# Side-chain swaps in a minibinder against a bacterial transcriptional regulator

The target was a bacterial winged helix-turn-helix transcriptional regulator. Its binding site was mostly helical, with many leucines set among charged side chains. The binder was a three-helix protein of 74 residues. Nothing here was measured: structures and binding effects alike are computational predictions.

Target sequence: MNAALDTTLSALADPTRRAILAHLARGEATVNQLTAPLPISQPAVSRHLKVLEGAGLITRRVDGAHRPCRLAPGALDELDGYLAMLRKGLERSYQRLDALLARMPAASATPSAPSIAAPPDRGGRGLTSPRTRNRTRNRPTRKAPP

Starting binder: SFDEFDEIFDRFEERLAEIPDPEIRESLRKSFESATDAFDDLLYGDGSSISSGELQEVVEDADAALEYYARKLQ

Co-folded model of the target and the binder:
Amino acid sequence: MNAALDTTLSALADPTRRAILAHLARGEATVNQLTAPLPISQPAVSRHLKVLEGAGLITRRVDGAHRPCRLAPGALDELDGYLAMLRKGLERSYQRLDALLARMPAASATPSAPSIAAPPDRGGRGLTSPRTRNRTRNRPTRKAPP
Amino acid sequence: SFDEFDEIFDRFEERLAEIPDPEIRESLRKSFESATDAFDDLLYGDGSSISSGELQEVVEDADAALEYYARKLQ
């Protein structure tokens, strides 16, 4: 039902191919130009370009000895619309979460530290960063068992 | 464009952790974990096994869980 969208998503499920498309969003480029900022070989870039071309996301033209690549006209329109829809849904969900938190009895908003005023009661509850550490950590979404 | 979703999910993770009721917090965390896992598989996985319908479904399921608890607290 969304076969074209799914083909595009599959082609973009690779960070190198996403970097290539970001480059081409700024203008056409040859294989050499696309390879220069990437940590992979030109044959590897060529394989990525074949995947993108097979998905209809780029086209090539002949310019003398060169074959510059460019984004196919309108190639990302359906994906962009899809991503915008998902983002708007998540933004709406975030607003619902905010509203939910505002309605909850605020036990954490009035931290009911045990009624000891003098001894600092931080022993059992160590301060934890509210997830600022996720910037350096990939989520363990890969299933361990091979 | 895809990197905006990382920031969105980071903000969700922070806000979900602020939920005081542990049953609600865990239920919503599981719903958003499904969405986070789907996006992580798309963004960082080796081959996409995730379809556009599945991405939409996990996002809609997470929103439905929020609406469920919003109605219960109303």
């Amino acid at each position: 039902m969304n076969a074209a969208l799914d083909t595009t998503l599959s082609a973009l499920a690779d960070p190198t191919r996403r970097a290539i498309l970001a480059h081409l969003a700024r203008g056409e480029a040859t294989v050499n130009q696309l390879t220069a900022p990437l940590p992979i070989s030109q044959p590897a870039v060529s394989r990525h370009l074949k995947v993108l071309e097979g998905a209809g996301l780029i086209t090539r033209r002949v310019d003398g000895a060169h074959r510059p690549c460019r984004l196919a006209p309108g190639a990302l329109d359906e994906l962009d619309g899809y991503l915008a829809m998902l983002r708007k849904g998540l933004e709406r969900s975030y607003q619902r979460l905010d509203a939910l938190l505002a309605r909850m009895p605020a036990a954490s908003a009035t931290p009911s530290a045990p009624s000891i005023a003098a001894p600092p009661d931080r022993g059992g509850r160590g301060l934890t960063s509210p997830r600022t550490r996720n910037r350096t950590r990939n989520r363990p979404t890969r299933k361990a068992p091979p | 464009s895809f990197d905006e979703f990382d920031e969105i999910f980071d903000r969700f993770e922070e806000r979900l952790a602020e939920i005081p009721d542990p049953e609600i917090r865990e239920s919503l965390r599981k719903s958003f974990e499904s969405a986070t896992d789907a996006f992580d598989d798309l963004l960082y996985g080796d081959g996409s096994s995730i379809s556009s319908g599945e991405l939409q479904e996990v996002v809609e399921d997470a929103d439905a869980a929020l609406e469920y608890y919003a109605r219960k607290l109303q």

Each variant was made by swapping binder residues in the best design so far, and its swaps were kept only if predicted binding improved.

## E4K, F9L, R15I and L43H

Binder E4 and R15 formed salt bridges with target R87 and D98, respectively. Binder F9 touched target L90, and binder L43 made a backbone hydrogen bond to target R18. With these swaps, the binder was expected to bind far less tightly. It could not be placed reliably. Losing the charge pairs may have contributed, but no swap was tested alone.

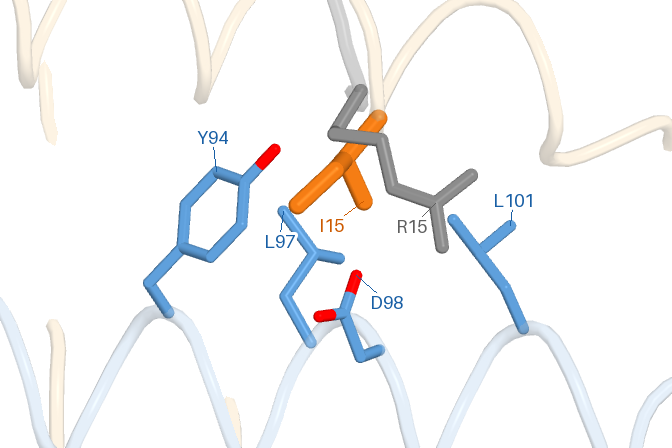
R15I overlaid on the earlier pose, with the old side chain gray, the new one orange and target Y94, L97, D98 and L101 blue. Dashes in these pictures mark polar contacts in a single prediction; the text follows the consensus of the predictions, so the two can differ.

## A70L

In helix 3, binder A70 made only a backbone hydrogen bond to target R103. With A70L in place, predicted binding was stronger than for the starting design. The pose shifted, and leucine kept that bond while nestling against target R96, A99, L100 and R103. It probably buried nonpolar surface beyond alanine's reach. The swap was kept.

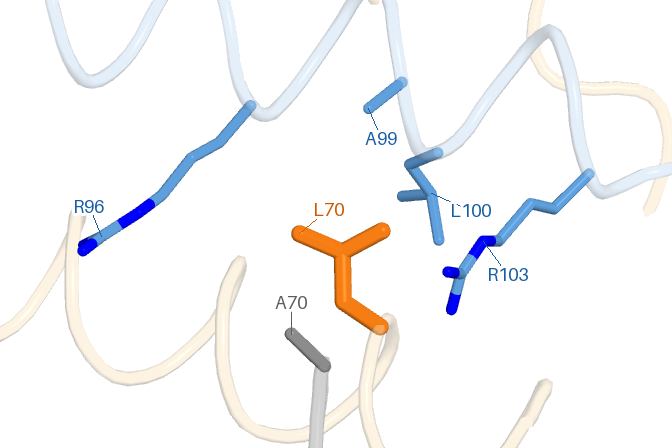
A70L with target R96, A99, L100 and R103.

## Q56L

Binder Q56, also in helix 3, rested against target M85. The Q56L variant was predicted to bind about as well as the best design so far. Leucine reached target Y82 as well as M85, but the extra contact brought no clear gain, so glutamine stayed.

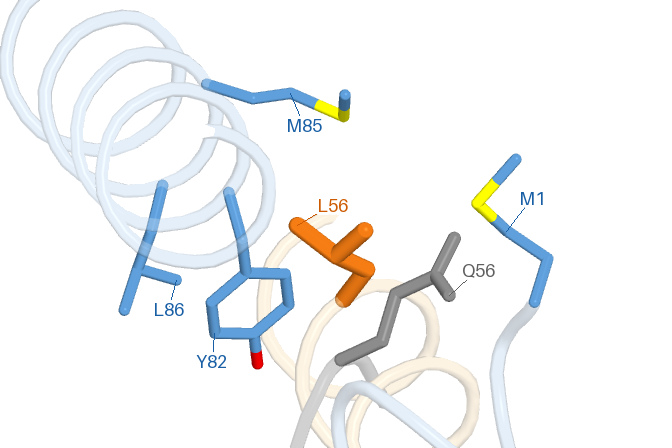
Q56L with target Y82, M85 and L86.

## F5V, F9I, D21N and L73I

Binder F5 lay against target L83, L86, R87 and L90, sharing the last with binder F9. Binder D21 grazed target M104, and binder L73 met target L100, R103 and M104. Computed binding deteriorated sharply, and no dependable pose emerged. Shrinking both helix 1 phenylalanines may have left gaps, though the other swaps could also have mattered.

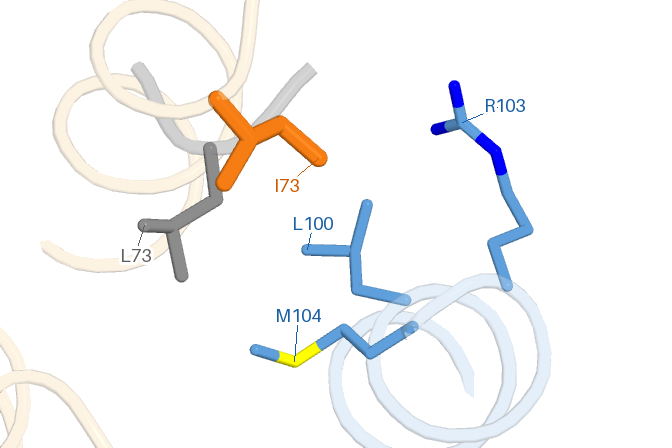
L73I with target L100, R103 and M104.

## D3Y, E13Q, D63E and L70W

Binder D3 grazed target R142, and binder E13 hydrogen-bonded to target T136. Binder D63 engaged target S93 and R96, beside the patch under binder L70. Bearing these swaps, the binder was predicted to bind less strongly. Binder Y3 and Q13 made no lasting contacts, E63 lost the salt bridge to target R96, and binder W70 also left that arginine. Releasing it plausibly contributed.

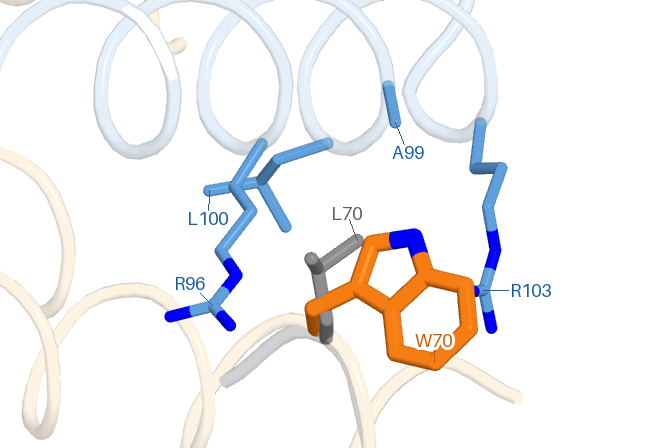
L70W with target R96, A99, L100 and R103, the old binder overlaid on the new pose.

## F2A

At the start of helix 1, binder F2 touched target R18 and L83. With F2A, the binder was expected to bind less tightly. Alanine made no lasting contact, and new binder loop contacts with target S10 and A13 apparently failed to make up for the missing ring.

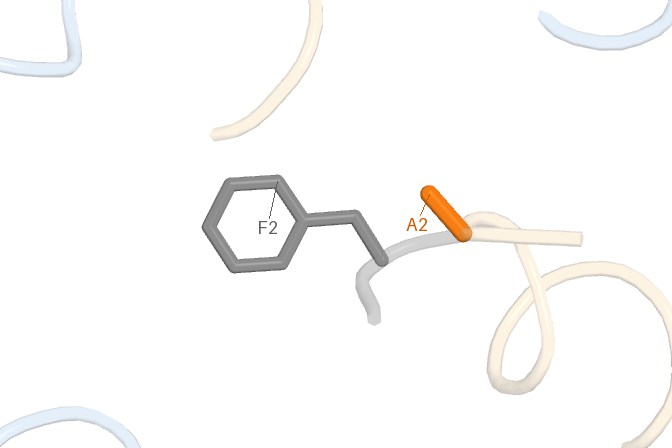
F2A, the old binder overlaid on the new pose, with no target residue near enough to draw.

## I8L, D41R, L43F and S51T

Binder I8 touched target L90, while binder D41 had no regular partner. Binder L43 and S51 only brushed target R18 and D6, respectively. With these swaps in place, predicted binding was stronger, and all four were kept.

Binder L8 reached target L90 and E91, and binder T51 settled against target D6. Backbone hydrogen bonds joined binder F43 and G45 to target R18, and binder G47 to target A13. Better anchoring around this loop may have outweighed the loss of binder F2's contacts in the shifted pose, but no single swap can be credited.

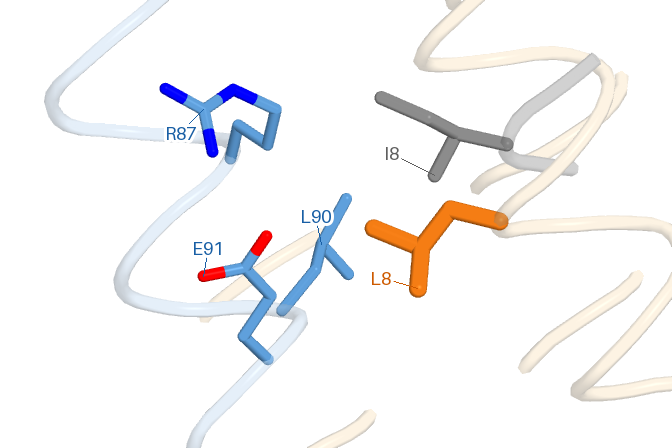
I8L with target R87, L90 and E91.

## L16I

In helix 1, binder L16 leaned on target L97. The L16I variant was predicted to bind about as well and was not kept. Isoleucine preserved that contact, although binder E18 left target L101. Either nonpolar shape seemed adequate here.

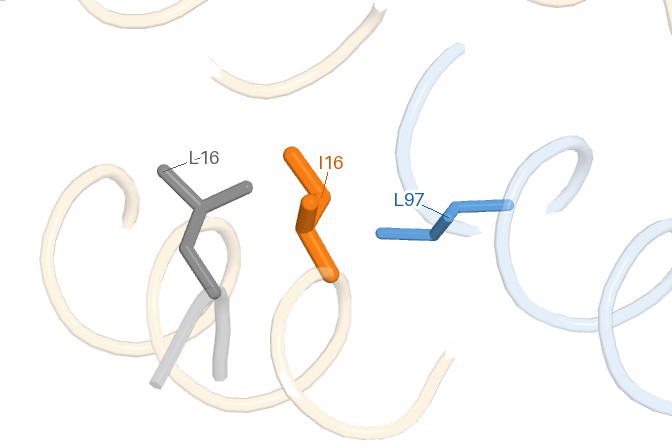
L16I with target L97.

## L8F, E13N, E18Q and L55E

Binder L8 touched target L90 and E91, while binder E13, E18 and L55 met target P130, L101 and L86, respectively. Modelled binding deteriorated greatly, leaving no trustworthy pose. Glutamate at binder position 55 was one plausible cause, because burying a charge against leucine is costly.

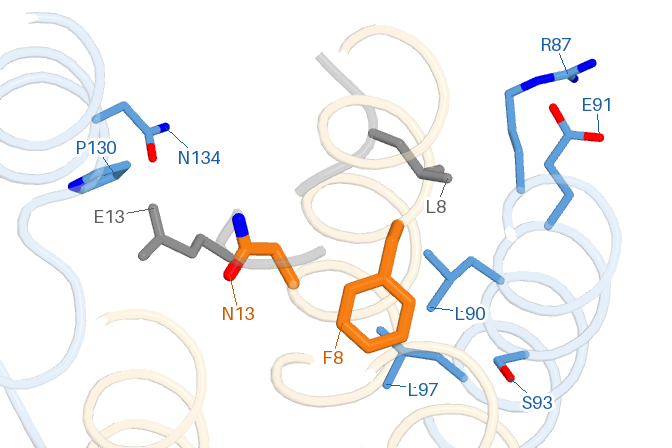
E13N and L8F overlaid on the earlier pose, with target residues including L90, E91 and P130.

## F5M

Binder F5 spanned target L83, R87 and L90. Bearing F5M, the binder was predicted to bind less strongly. Methionine retained only target R87. Although nonpolar, its slender, flexible chain probably could not cover the leucines as the ring had.

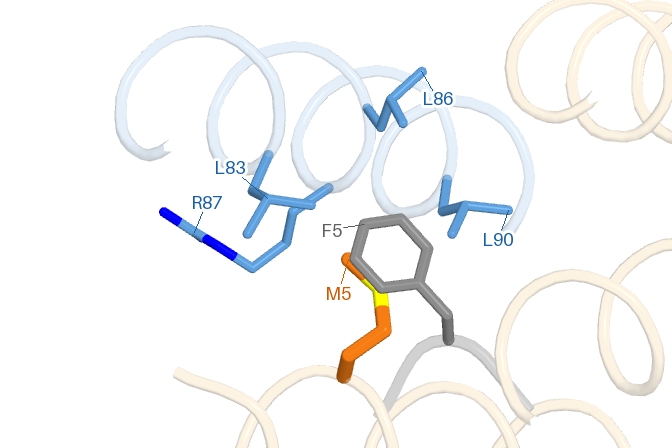
F5M with target L83, L86, R87 and L90.

## E33R, F39V, D63E and E67D

Binder E33 had no regular partner, and binder F39 touched target L86. Binder D63 and E67 both formed salt bridges with target R96. With these swaps, the binder was expected to bind far less tightly. Binder D67 kept its bridge, but E63 lost both its bridge and the hydrogen bond to target S93. Binder R33 and V39 made no lasting contacts. The changes at positions 39 and 63 were plausible contributors: conserving a charge need not conserve its geometry.

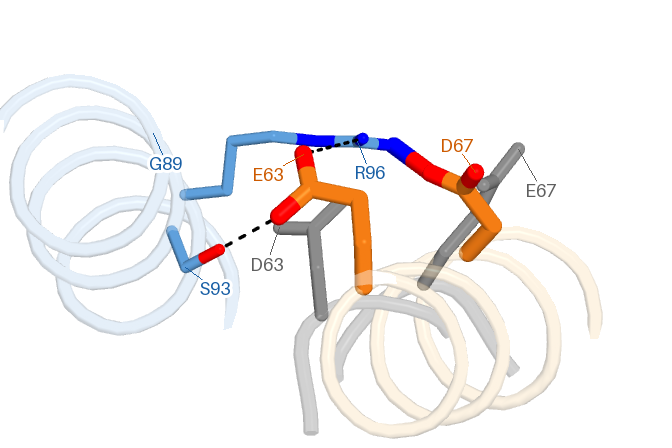
D63E and E67D with target G89, S93 and R96.

## S34N and Q56L

Binder S34, in helix 2, had no regular partner, and binder Q56 now only skimmed target Y82 and L86. With both swaps in place, predicted binding was stronger, and both were kept. Binder L56 pressed against target L86, while binder N34 stayed unengaged. The leucine pairing may have helped, but Q56L alone had been neutral in an earlier design, so the credit remained uncertain.

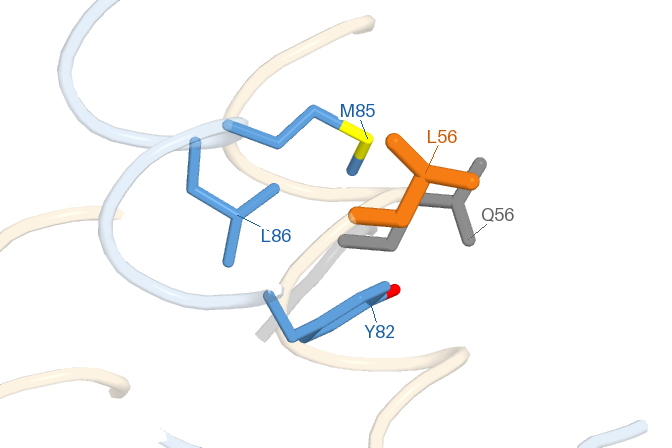
Q56L with target Y82, M85 and L86.

## D6P, E18M, D40L and V59I

Binder D40 formed a salt bridge with target R137, which binder D6 grazed. Binder E18 touched target L101, and binder V59 met target L86 and L90. This variant was predicted to bind far worse and could not be positioned reliably. Proline may have disrupted helix 1, and leucine could not supply the salt bridge, but neither effect was isolated.

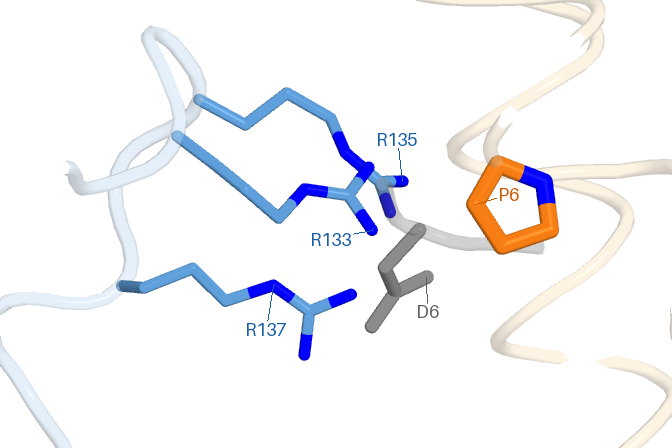
D6P overlaid on the earlier pose, with target R133, R135 and R137.

## T36A

In helix 2, binder T36 made no lasting target contact. Computed binding held roughly steady, so threonine stayed. Alanine only brushed target R137, suggesting that this position contributed little.

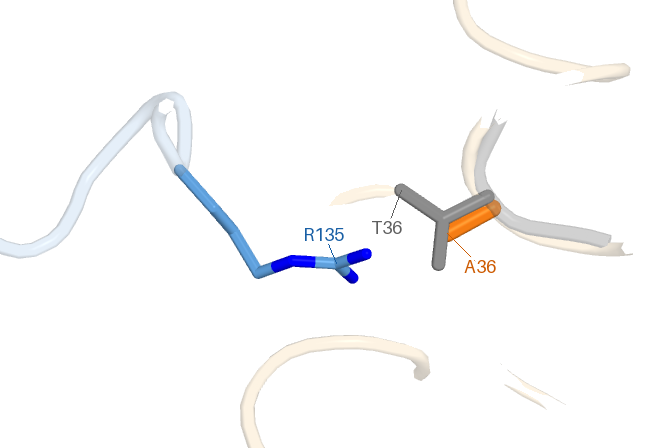
T36A with target R135.

## D40N and L55T

Binder D40 paired with target R137, and binder L55 touched target L9 and L86. Bearing both swaps, the binder was predicted to bind much less strongly. Neutral asparagine lost the salt bridge, threonine merely skimmed target Y82, and the backbone hydrogen bonds to target R18 disappeared. Lost charge pairing, lost nonpolar bulk or both could explain the drop.

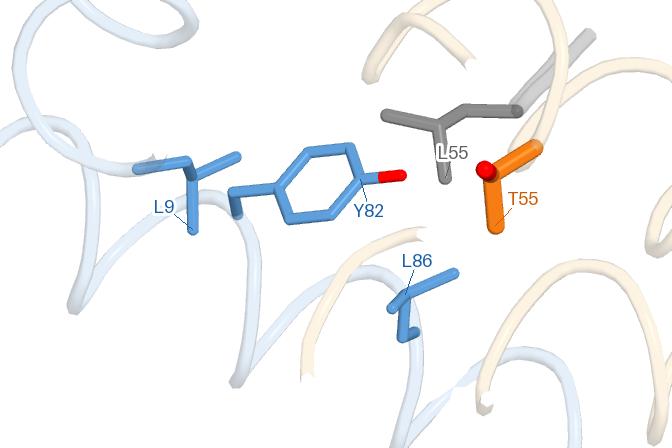
L55T with target L9, Y82 and L86.

## F5W, R15E, L28F and L70F

Binder F5 covered target L83, R87 and L90, and binder R15 paired with target D98. Binder L28 grazed target L100, while binder L70 met target A99, L100 and R103. With these swaps, the binder was expected to bind far less tightly. Tryptophan retained the old ring's contacts, but binder E15 put a negative charge near target D98. Binder F28 made no lasting contact, and F70 scarcely reached target L100. Repulsion and poorer packing probably both contributed.

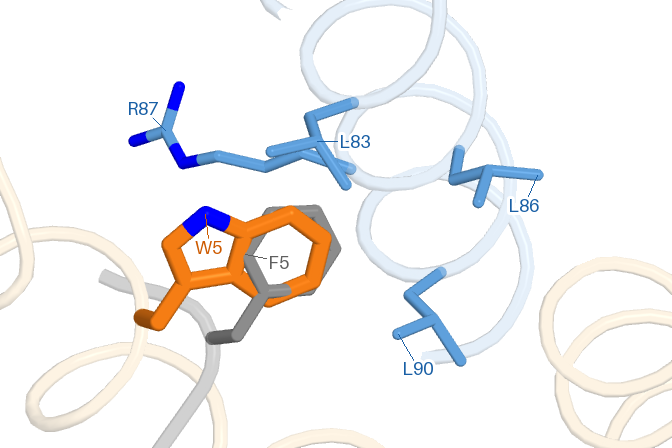
F5W with target L83, L86, R87 and L90.

## The resulting design

The best design overall carried I8L, S34N, D41R, L43F, S51T, Q56L and A70L. It was predicted to bind far better than the starting design, with a confidently modelled interface.

Final binder: SFDEFDELFDRFEERLAEIPDPEIRESLRKSFENATDAFDRLFYGDGSSITSGELLEVVEDADAALEYYLRKLQ

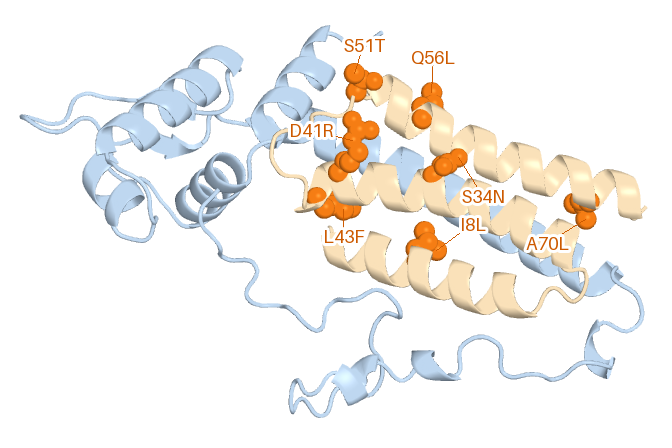
The final complex, with the target pale blue, the binder pale orange and side chains changed from the start as orange spheres.

## What this target wants from a binder

The predictions favored nonpolar side chains along the target's helical leucines. Single swaps supported phenylalanine over methionine at binder position 5, leucine over alanine at 70, and either leucine or isoleucine at 16. Binder F2 mattered in an earlier pose. Contacts and grouped swaps also pointed, less certainly, to nonpolar residues at binder positions 8, 12, 39, 55, 56 and 59.

Around that surface, the favored designs matched charges: binder E4 with target R87, binder R15 with target D98, binder D40 with target R137, and binder D63 and E67 with target R96. They also made backbone hydrogen bonds to target A13 and R18.

On the evidence of grouped swaps only, the predictions argued against removing or reversing those charges, lengthening binder D63, making position 55 polar, putting an aromatic ring at 70, or placing proline in helix 1.